The starting design is a helical minibinder of 66 residues that lies across the β-strands of a single-stranded DNA-binding protein from Sphingomonadales.

Target sequence: MSNTVHLTGRIGSDIGTFGNGNNGGCYFRFVTSKTKLVDNKPVKDANGYNETYDQWHNIKVFGGLAKAVANHKKKGERLYIRGELRYSTYEKGGDTHEKAEIVADEVEFL

Starting binder sequence: DAAQRRILARFIQALFIEDDLRRATRVLVGARLSPEIKRRIRIAMRYRYPDDPEVLRAFDRRFLEQ

Here is the predicted structure of the unmutated complex.
């Protein structure tokens, strides 16, 4: 059985860190975009740029890989990420909600 | 300083590992937080609750806007 997600996108937040060295990690918001199409043609916004569907993801990275990301990358910069998709739950207003997180096992700086 | 870094570490542990906002907020009660530690706490909260502006606003008022 496998659980693997592949993303190419941009770091969408400041990068948070925790722990020390190989026992720590980092975390950040990550955005991927897909061009909107109508009749197989891009839709333009008011400024003449392609409209996009933006999707946001939570990324967590551990160990030396996290140190490399935090030391070499910042908000706005591109990454390729491979990782495992994980779900957890939380309560809000008496209801149970889900959140997703991707735990990266490979990152490439683009 | 070291005390503030310990507060941050305990907050992160409670928030991310234990997934327990109540325990995480209890870590901050009575703590004096530097602007840098507040910034890091805000990053963690926005990562954990990206679609919950009411949670984020209530948290900011109670612990970060002193």
């Amino acid at each position: 059985m496998s659980n693997t997600v592949h993303l190419t996108g941009r770091i969408g937040s400041d990068i948070g860190t925790f722990g020390n060295g190989n026992n720590g990690g980092c975390y950040f918001r990550f955005v991927t975009s897909k061009t909107k199409l109508v009749d197989n043609k891009p839709v333009k916004d008011a400024n003449g740029y392609n409209e996009t569907y933006d999707q946001w993801h939570n990324i967590k990275v551990f160990g030396g890989l996290a140190k490399a990301v935090a030391n070499h990358k910042k908000k706005g910069e591109r990454l390729y990420i491979r990782g495992e998709l994980r779900y957890s739950t939380y309560e809000k207003g008496g209801d149970t909600h889900e959140k997703a997180e991707i735990v990266a096992d490979e990152v490439e700086f683009l | 300083d070291a005390a503030q870094r310990r507060i941050l570490a305990r907050f992160i542990q409670a928030l991310f590992i234990e997934d327990d906002l109540r325990r995480a907020t209890r870590v901050l009660v009575g703590a004096r937080l530097s602007p840098e530690i507040k910034r890091r706490i805000r990053i963690a909260m926005r990562y954990r609750y990206p679609d919950d502006p009411e949670v984020l606003r209530a948290f900011d008022r109670r612990f970060l806007e002193q």

Helix 3 of the binder supplies most of the interface. Its Y47 rests among the target's Y27, F28, N58, I59 and K60 and hydrogen bonds to target E101. Binder I43 and A44 also meet target Y27, while binder R48 lies against target K99. From helix 1, I12 and F16 reach the target's F18 and Y27, respectively. In the loop after helix 3, P50 touches target R29 and D52 forms a salt bridge with target K92.

All structures and outcomes here are computed rather than measured, so real binding may differ. Each variant is made from, and compared with, the best design so far, called the parent sequence.

## Variant 1: R48V

R48V is predicted to enhance binding. The arginine on helix 3 holds its positive charge close to the target's K99, which is also positive. Valine is neutral and leans on target Y90 instead, as does binder Y49, while binder D19 gains a hydrogen bond to target T89. Trading charge repulsion for a nonpolar contact probably explains the gain. R48V is carried forward.

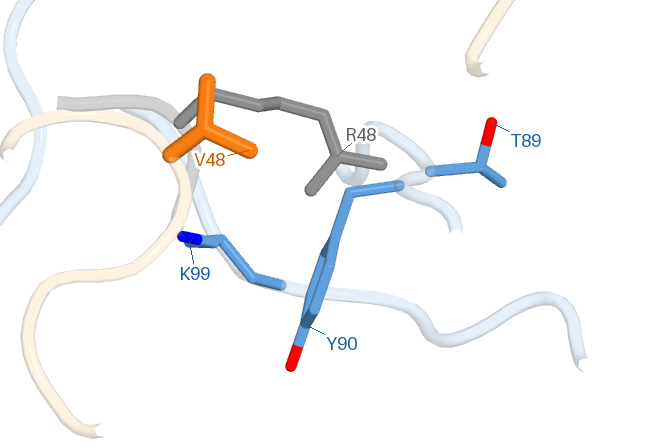
R48V beside target T89, Y90 and K99, with the old side chain in gray, the new one in orange and target residues in blue. Each close-up shows one of several predicted models, with close polar atoms joined by dashes; the description keeps to bonds found in a majority of the models.

## Variant 2: D19G

Versus the parent sequence, the D19G variant is predicted to be the stronger binder. This loop aspartate touches target T89 and Y90 and hydrogen bonds to the threonine. Glycine gives that up for a hydrogen bond between its backbone and that of target E91, and binder F16 now reaches target K60. Glycine's small size and flexibility may let the loop settle against the strand. D19G joins the parent sequence.

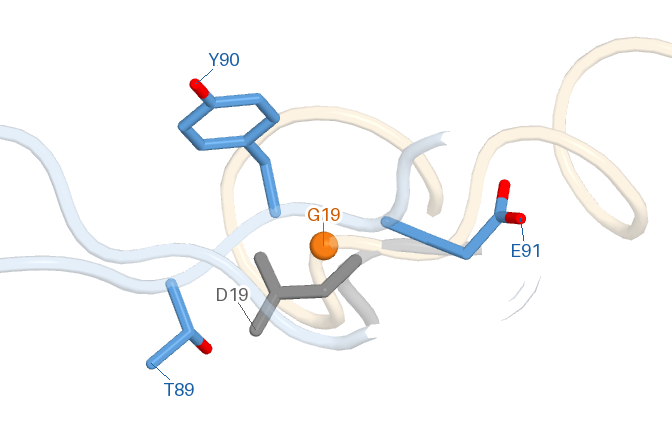
D19G with target T89, Y90 and E91.

## Variant 3: I43D

The computed outcome of I43D is a large loss of binding. Isoleucine on helix 3 covers the target's D14, I15 and Y27, whereas the aspartate variant cannot be placed reliably on the target. A likely cause is that it removes nonpolar surface and brings a negative charge near target D14. The parent sequence keeps I43.

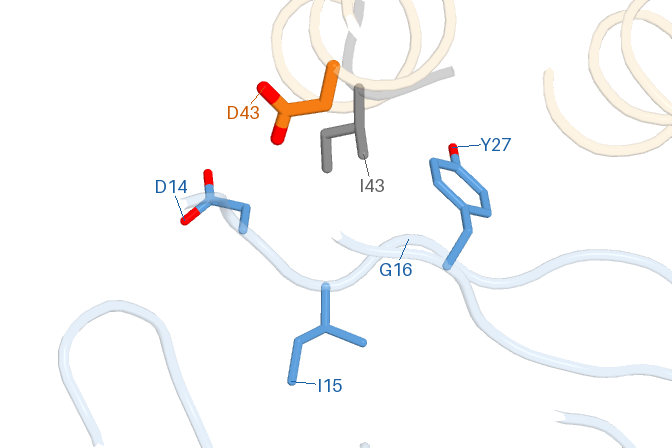
I43D with target D14, I15, G16 and Y27.

## Variant 4: G19R+L21K

For G19R+L21K, the prediction is reduced binding. Arginine in the loop touches target S88 but lacks glycine's backbone hydrogen bond to target E91. On helix 2, lysine only grazes that glutamate, as leucine does. Binder R40 also loses its hydrogen bond to target T17. The contacts point toward position 19, though the paired edits cannot be separated. Neither is kept.

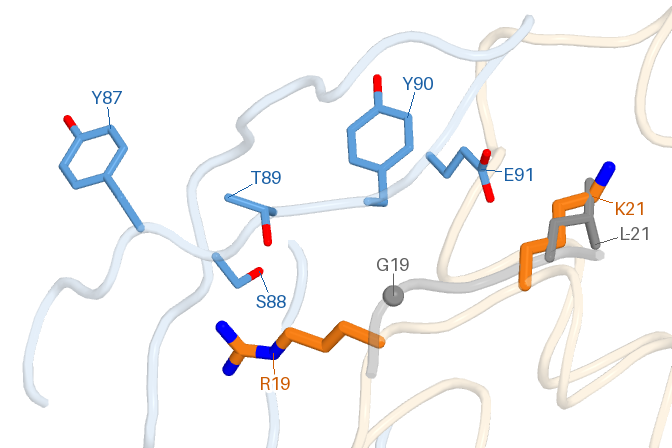
G19R+L21K alongside the target stretch from Y87 to E91.

## Variant 5: R40A+P50A

R40A+P50A is expected to bind more weakly than the parent sequence. Shortening R40 on helix 3 removes its hydrogen bond to target T17, while alanine at loop position 50 still meets target R29. The backbone hydrogen bond from binder Y47 to target N58 also disappears. Either the missing arginine or a more flexible loop could be responsible, and both edits are dropped.

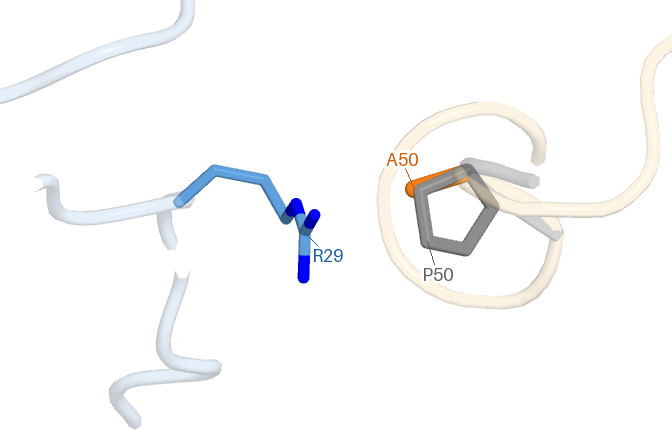
The P50A edit next to target R29.

## Variant 6: I12F

The modelled effect of I12F is a steep drop in binding. In the parent sequence, this helix 1 isoleucine only brushes target F18 and Y27. Phenylalanine makes fuller contact with target F18, and new hydrogen bonds appear elsewhere, but binder Y47 loses its backbone bond to target N58. The larger ring may shift how the helices sit, although the contacts do not explain so large a loss. I12 stays.

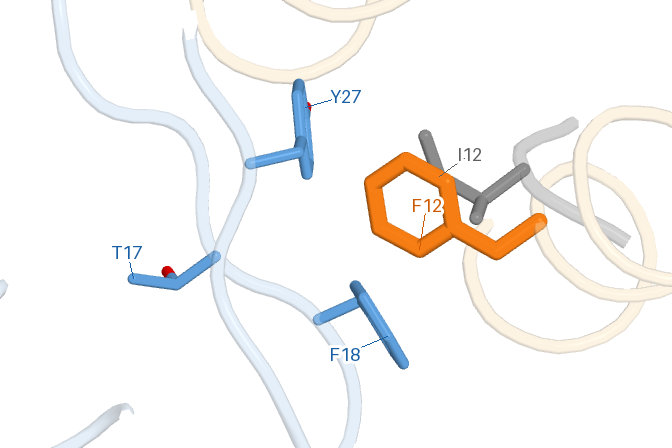
I12F with target T17, F18 and Y27.

## Variant 7: Y47F

Y47F is predicted to reduce binding sharply. The edit removes only a hydroxyl group from helix 3, and the ring keeps most of its neighbours. However, the hydrogen bonds to target E101 and the backbone of target I59 vanish, and the residue's backbone bond moves from target N58 to K99. This suggests that the site needs tyrosine's polar tip, which a bare ring cannot replace. Y47 is retained.

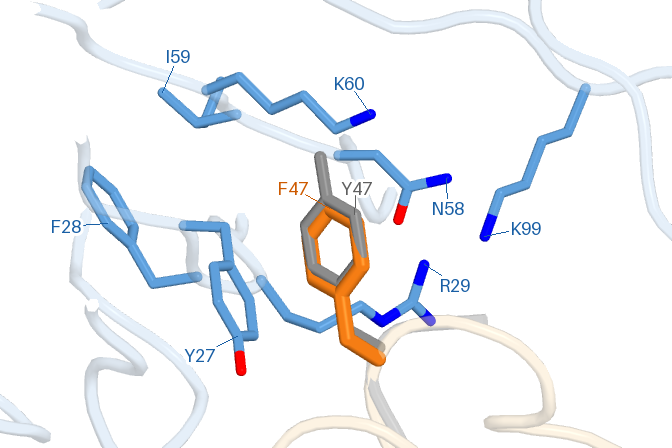
Y47F among target Y27, F28, R29, N58, I59, K60 and K99.

## Variant 8: F16Y+A44F

Against the parent sequence, F16Y+A44F is modelled as a much weaker binder. F16 on helix 1 and A44 on helix 3 both lie against target Y27, with F16 also touching target K60. The variant has no dependable bound arrangement. Crowding around the target tyrosine is plausible, since both side chains grow, but neither edit can be blamed alone. Both are set aside.

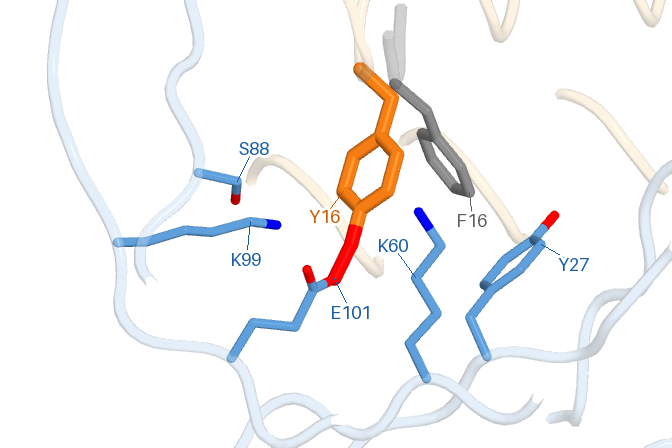
The F16Y edit with target Y27, K60, S88, K99 and E101.

## Variant 9: P50Q

The predicted result of P50Q is a large loss in target engagement. Glutamine preserves the loop's contact with target R29 and adds hydrogen bonds to target N58 and K99, while binder D51 gains a salt bridge to that lysine. These gains do not account for the outcome. Proline restricts the backbone, and holding the loop in shape may matter more than extra polar contacts. P50 remains.

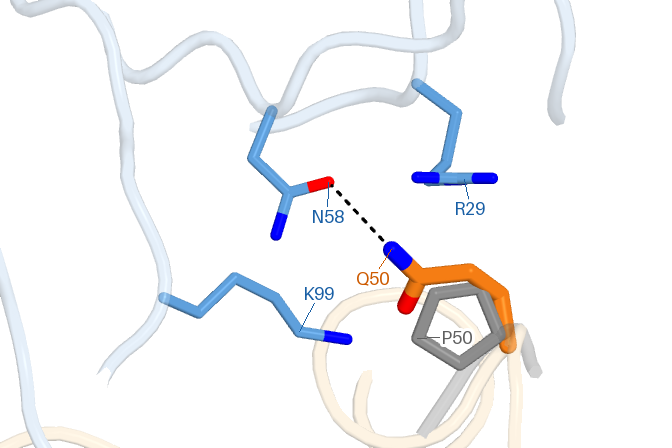
P50Q with target R29, N58 and K99.

## Variant 10: I43T

For I43T, the prediction is weaker binding. Threonine still touches target D14 but loses isoleucine's contacts with target I15 and Y27, and binder R40 no longer bonds to target T17. Threonine is branched like isoleucine, yet smaller and more polar. Its penalty is milder than aspartate's, which fits a preference for nonpolar bulk at this point on helix 3. The edit is not kept.

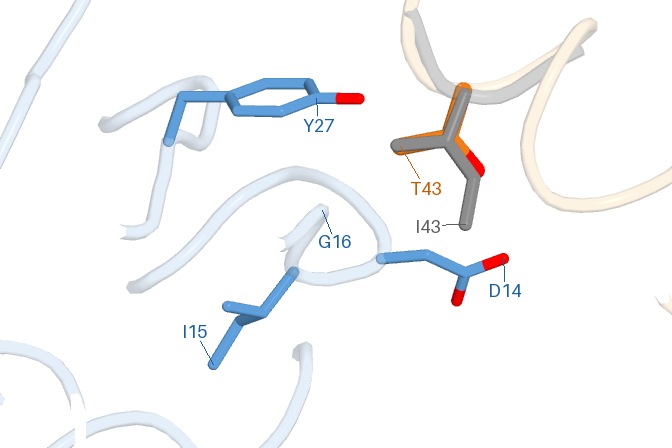
I43T with target D14, I15, G16 and Y27.

## Variant 11: Y49F

Compared with the parent sequence, Y49F is expected to be the weaker binder. The loop tyrosine rests on target Y90 and hydrogen bonds to the backbone of target E91. Phenylalanine keeps the ring contact and reaches target K92, but the bond is gone. Binder V48 also parts from target Y90, and binder Y47 from target K60. The hydroxyl probably helps hold this region in place, and Y49 stays.

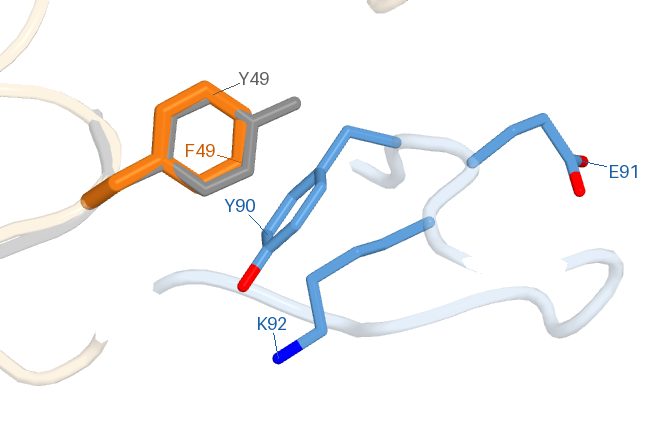
Y49F with target Y90, E91 and K92.

## Variant 12: V48I+D52Q

The computed outcome of V48I+D52Q is a major loss of binding. On helix 3, isoleucine gives up valine's contact with target Y90 and only skims target K99. In the loop, neutral glutamine loses aspartate's salt bridge to target K92. Binder Y47 also loses its hydrogen bonds to target N58 and I59. Either edit could drive the decline, and neither is carried forward.

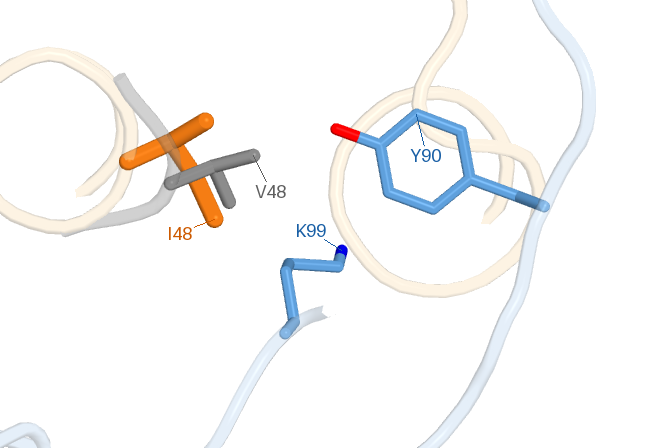
The V48I edit with target Y90 and K99.

## Variant 13: Y47Q+P50Q

Y47Q+P50Q is predicted to weaken binding greatly. The pair removes the tyrosine at the centre of the interface and the proline beside target R29, and no convincing complex emerges. P50Q is already very costly alone, so this variant says little about glutamine at position 47 itself. The parent sequence is unchanged.

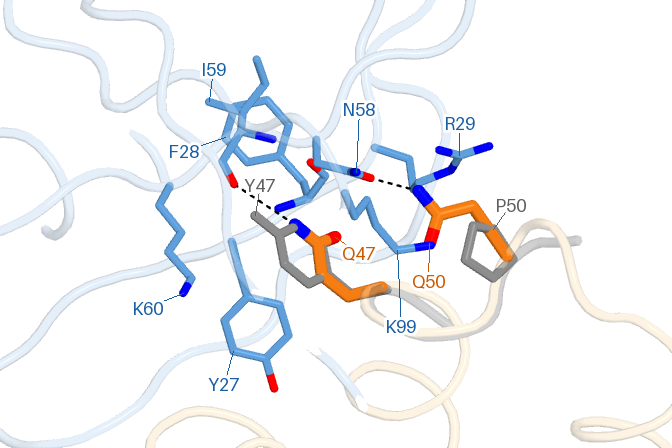
Y47Q+P50Q with target Y27, F28, R29, N58, I59, K60 and K99.

## Variant 14: I17F+D20S

Versus the parent sequence, I17F+D20S is modelled as the stronger binder. Neither original residue keeps a consistent hold on the target. Phenylalanine on helix 1 now reaches target F18 and F62, while the loop serine lightly touches target E91. Binder A44 gains a backbone hydrogen bond to target Y27, and binder Y49 makes fuller contact with target E91.

The new aromatic cluster is a plausible source of the gain, but removing a negative charge near target E91 could also help, and neither edit is tested alone. Both enter the parent sequence.

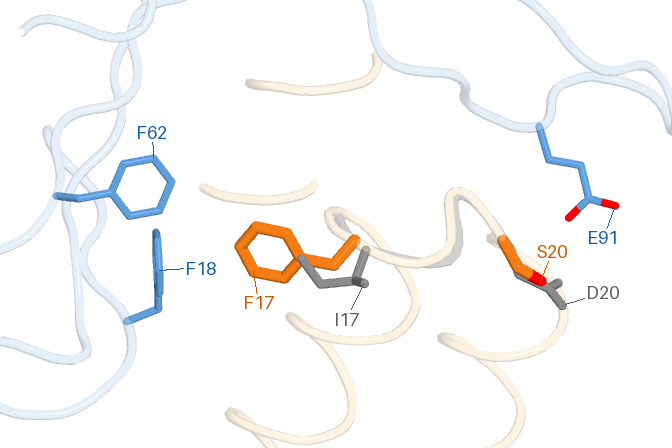
I17F+D20S with target F18, F62 and E91.

## Variant 15: Y47N

The expected effect of Y47N is a large loss of binding. Tyrosine spans target Y27 to R29 and N58 to K60, with hydrogen bonds to target I59 and E101. Asparagine retains only the contact with target Y27, and binder A44 slips away from that same residue. Polarity is apparently insufficient without the ring's reach and surface. The edit is discarded.

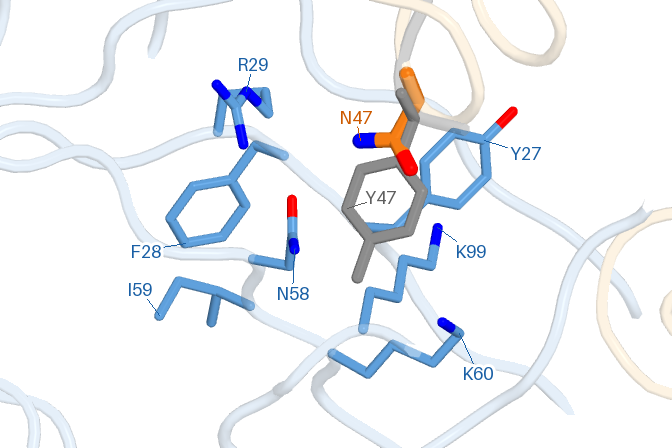
Y47N among target Y27, F28, R29, N58, I59, K60 and K99.

## Variant 16: R46E

R46E is predicted to leave binding about the same. Although this helix 3 position is next to binder Y47, neither arginine nor glutamate makes a lasting contact with the target. That probably explains why even a charge reversal is tolerated. The parent sequence keeps R46.

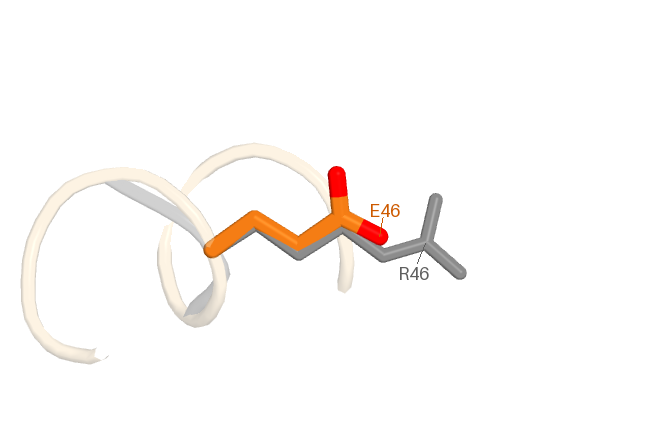
R46E, with no target residue near enough to be drawn.

## Variant 17: R40K

The R40K variant is expected to bind about as well as the parent sequence. In this background, the helix 3 arginine only brushes target T17 and Y27, without the hydrogen bond seen earlier. Lysine does the same and preserves the positive charge, so there seems little to gain or lose. R40 stays.

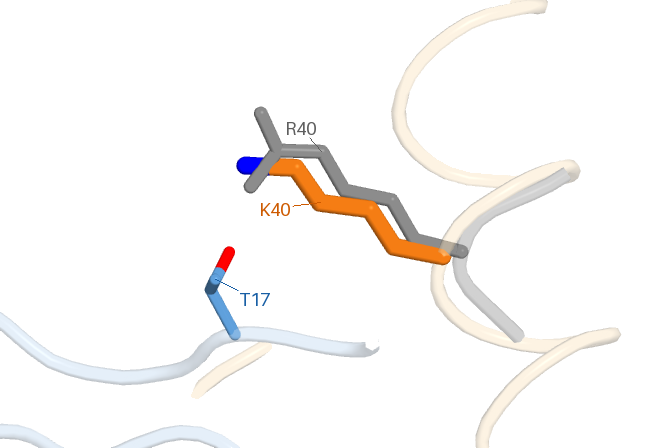
R40K beside target T17.

## Variant 18: Y47I+P50Q

The modelled outcome of Y47I+P50Q is a severe loss in target engagement. The binder sits differently, with isoleucine against target G16, F18 and Y27 and without tyrosine's hydrogen bonds. Glutamine at position 50 still touches target R29. Losing the tyrosine anchor may permit the shift, but P50Q alone is enough for a large predicted loss. Neither edit is kept.

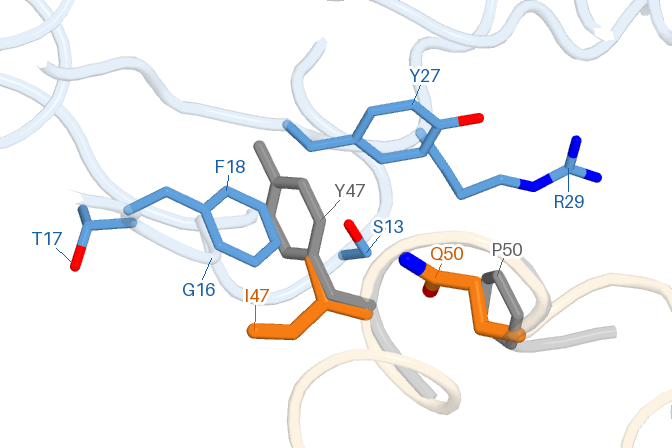
Y47I+P50Q, with the old binder laid onto the new pose, near target S13, G16, T17, F18, Y27 and R29.

## Variant 19: S20H+Y47V

For S20H+Y47V, the prediction is greatly reduced binding. The variant finds no reliable position on the target, so its contacts cannot be read. Valine lacks the ring and hydroxyl that the other edits at position 47 suggest are needed, though histidine in the loop near target E91 may contribute too. Both edits are left out.

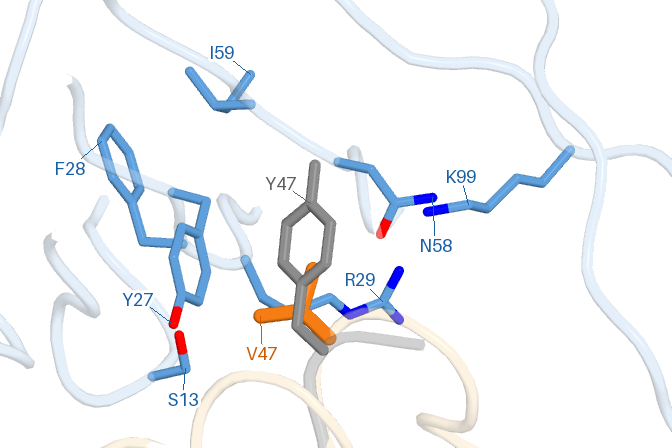
The Y47V edit with target S13, Y27, F28, R29, N58, I59 and K99.

## The final design and what the target favors

The best design overall carries I17F+D19G+D20S+R48V. It is predicted to bind far better than the starting design, and its interface is modelled with confidence.

Final binder sequence: DAAQRRILARFIQALFFEGSLRRATRVLVGARLSPEIKRRIRIAMRYVYPDDPEVLRAFDRRFLEQ

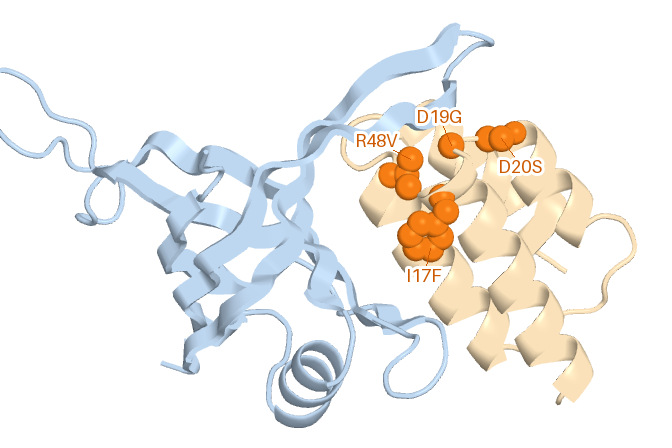
The whole final complex, with the target in pale blue, the binder in pale orange and side chains that differ from the start as orange spheres.

The predictions favor tyrosine at binder position 47 as the anchor, with its ring across the target's strands and hydrogen bonds to target I59 and E101. Every variant that replaces it fares far worse, even with phenylalanine. Around it, they favor a fitted nonpolar surface: binder F16, I43 and A44 against target Y27, and binder V48 against target Y90. Binder F17, tested together with S20, extends that surface to target F18 and F62.

In the binder's loops, the preferred residues are glycine at 19 and tyrosine at 49, both bonding to the backbone of target E91, and proline at 50 beside target R29. Aspartate at 52 supplies a salt bridge to target K92, though its separate value is untested. Position 46 tolerates glutamate, and position 40 tolerates lysine.

The predictions argue against like charges near target D14 or K99, small polar residues at binder position 43, and removing the hydroxyl from binder Y47 or Y49. They also disfavor a bulky ring at position 12, the combined enlargement of positions 16 and 44, and exchanging the loop proline for glutamine, even though that adds hydrogen bonds.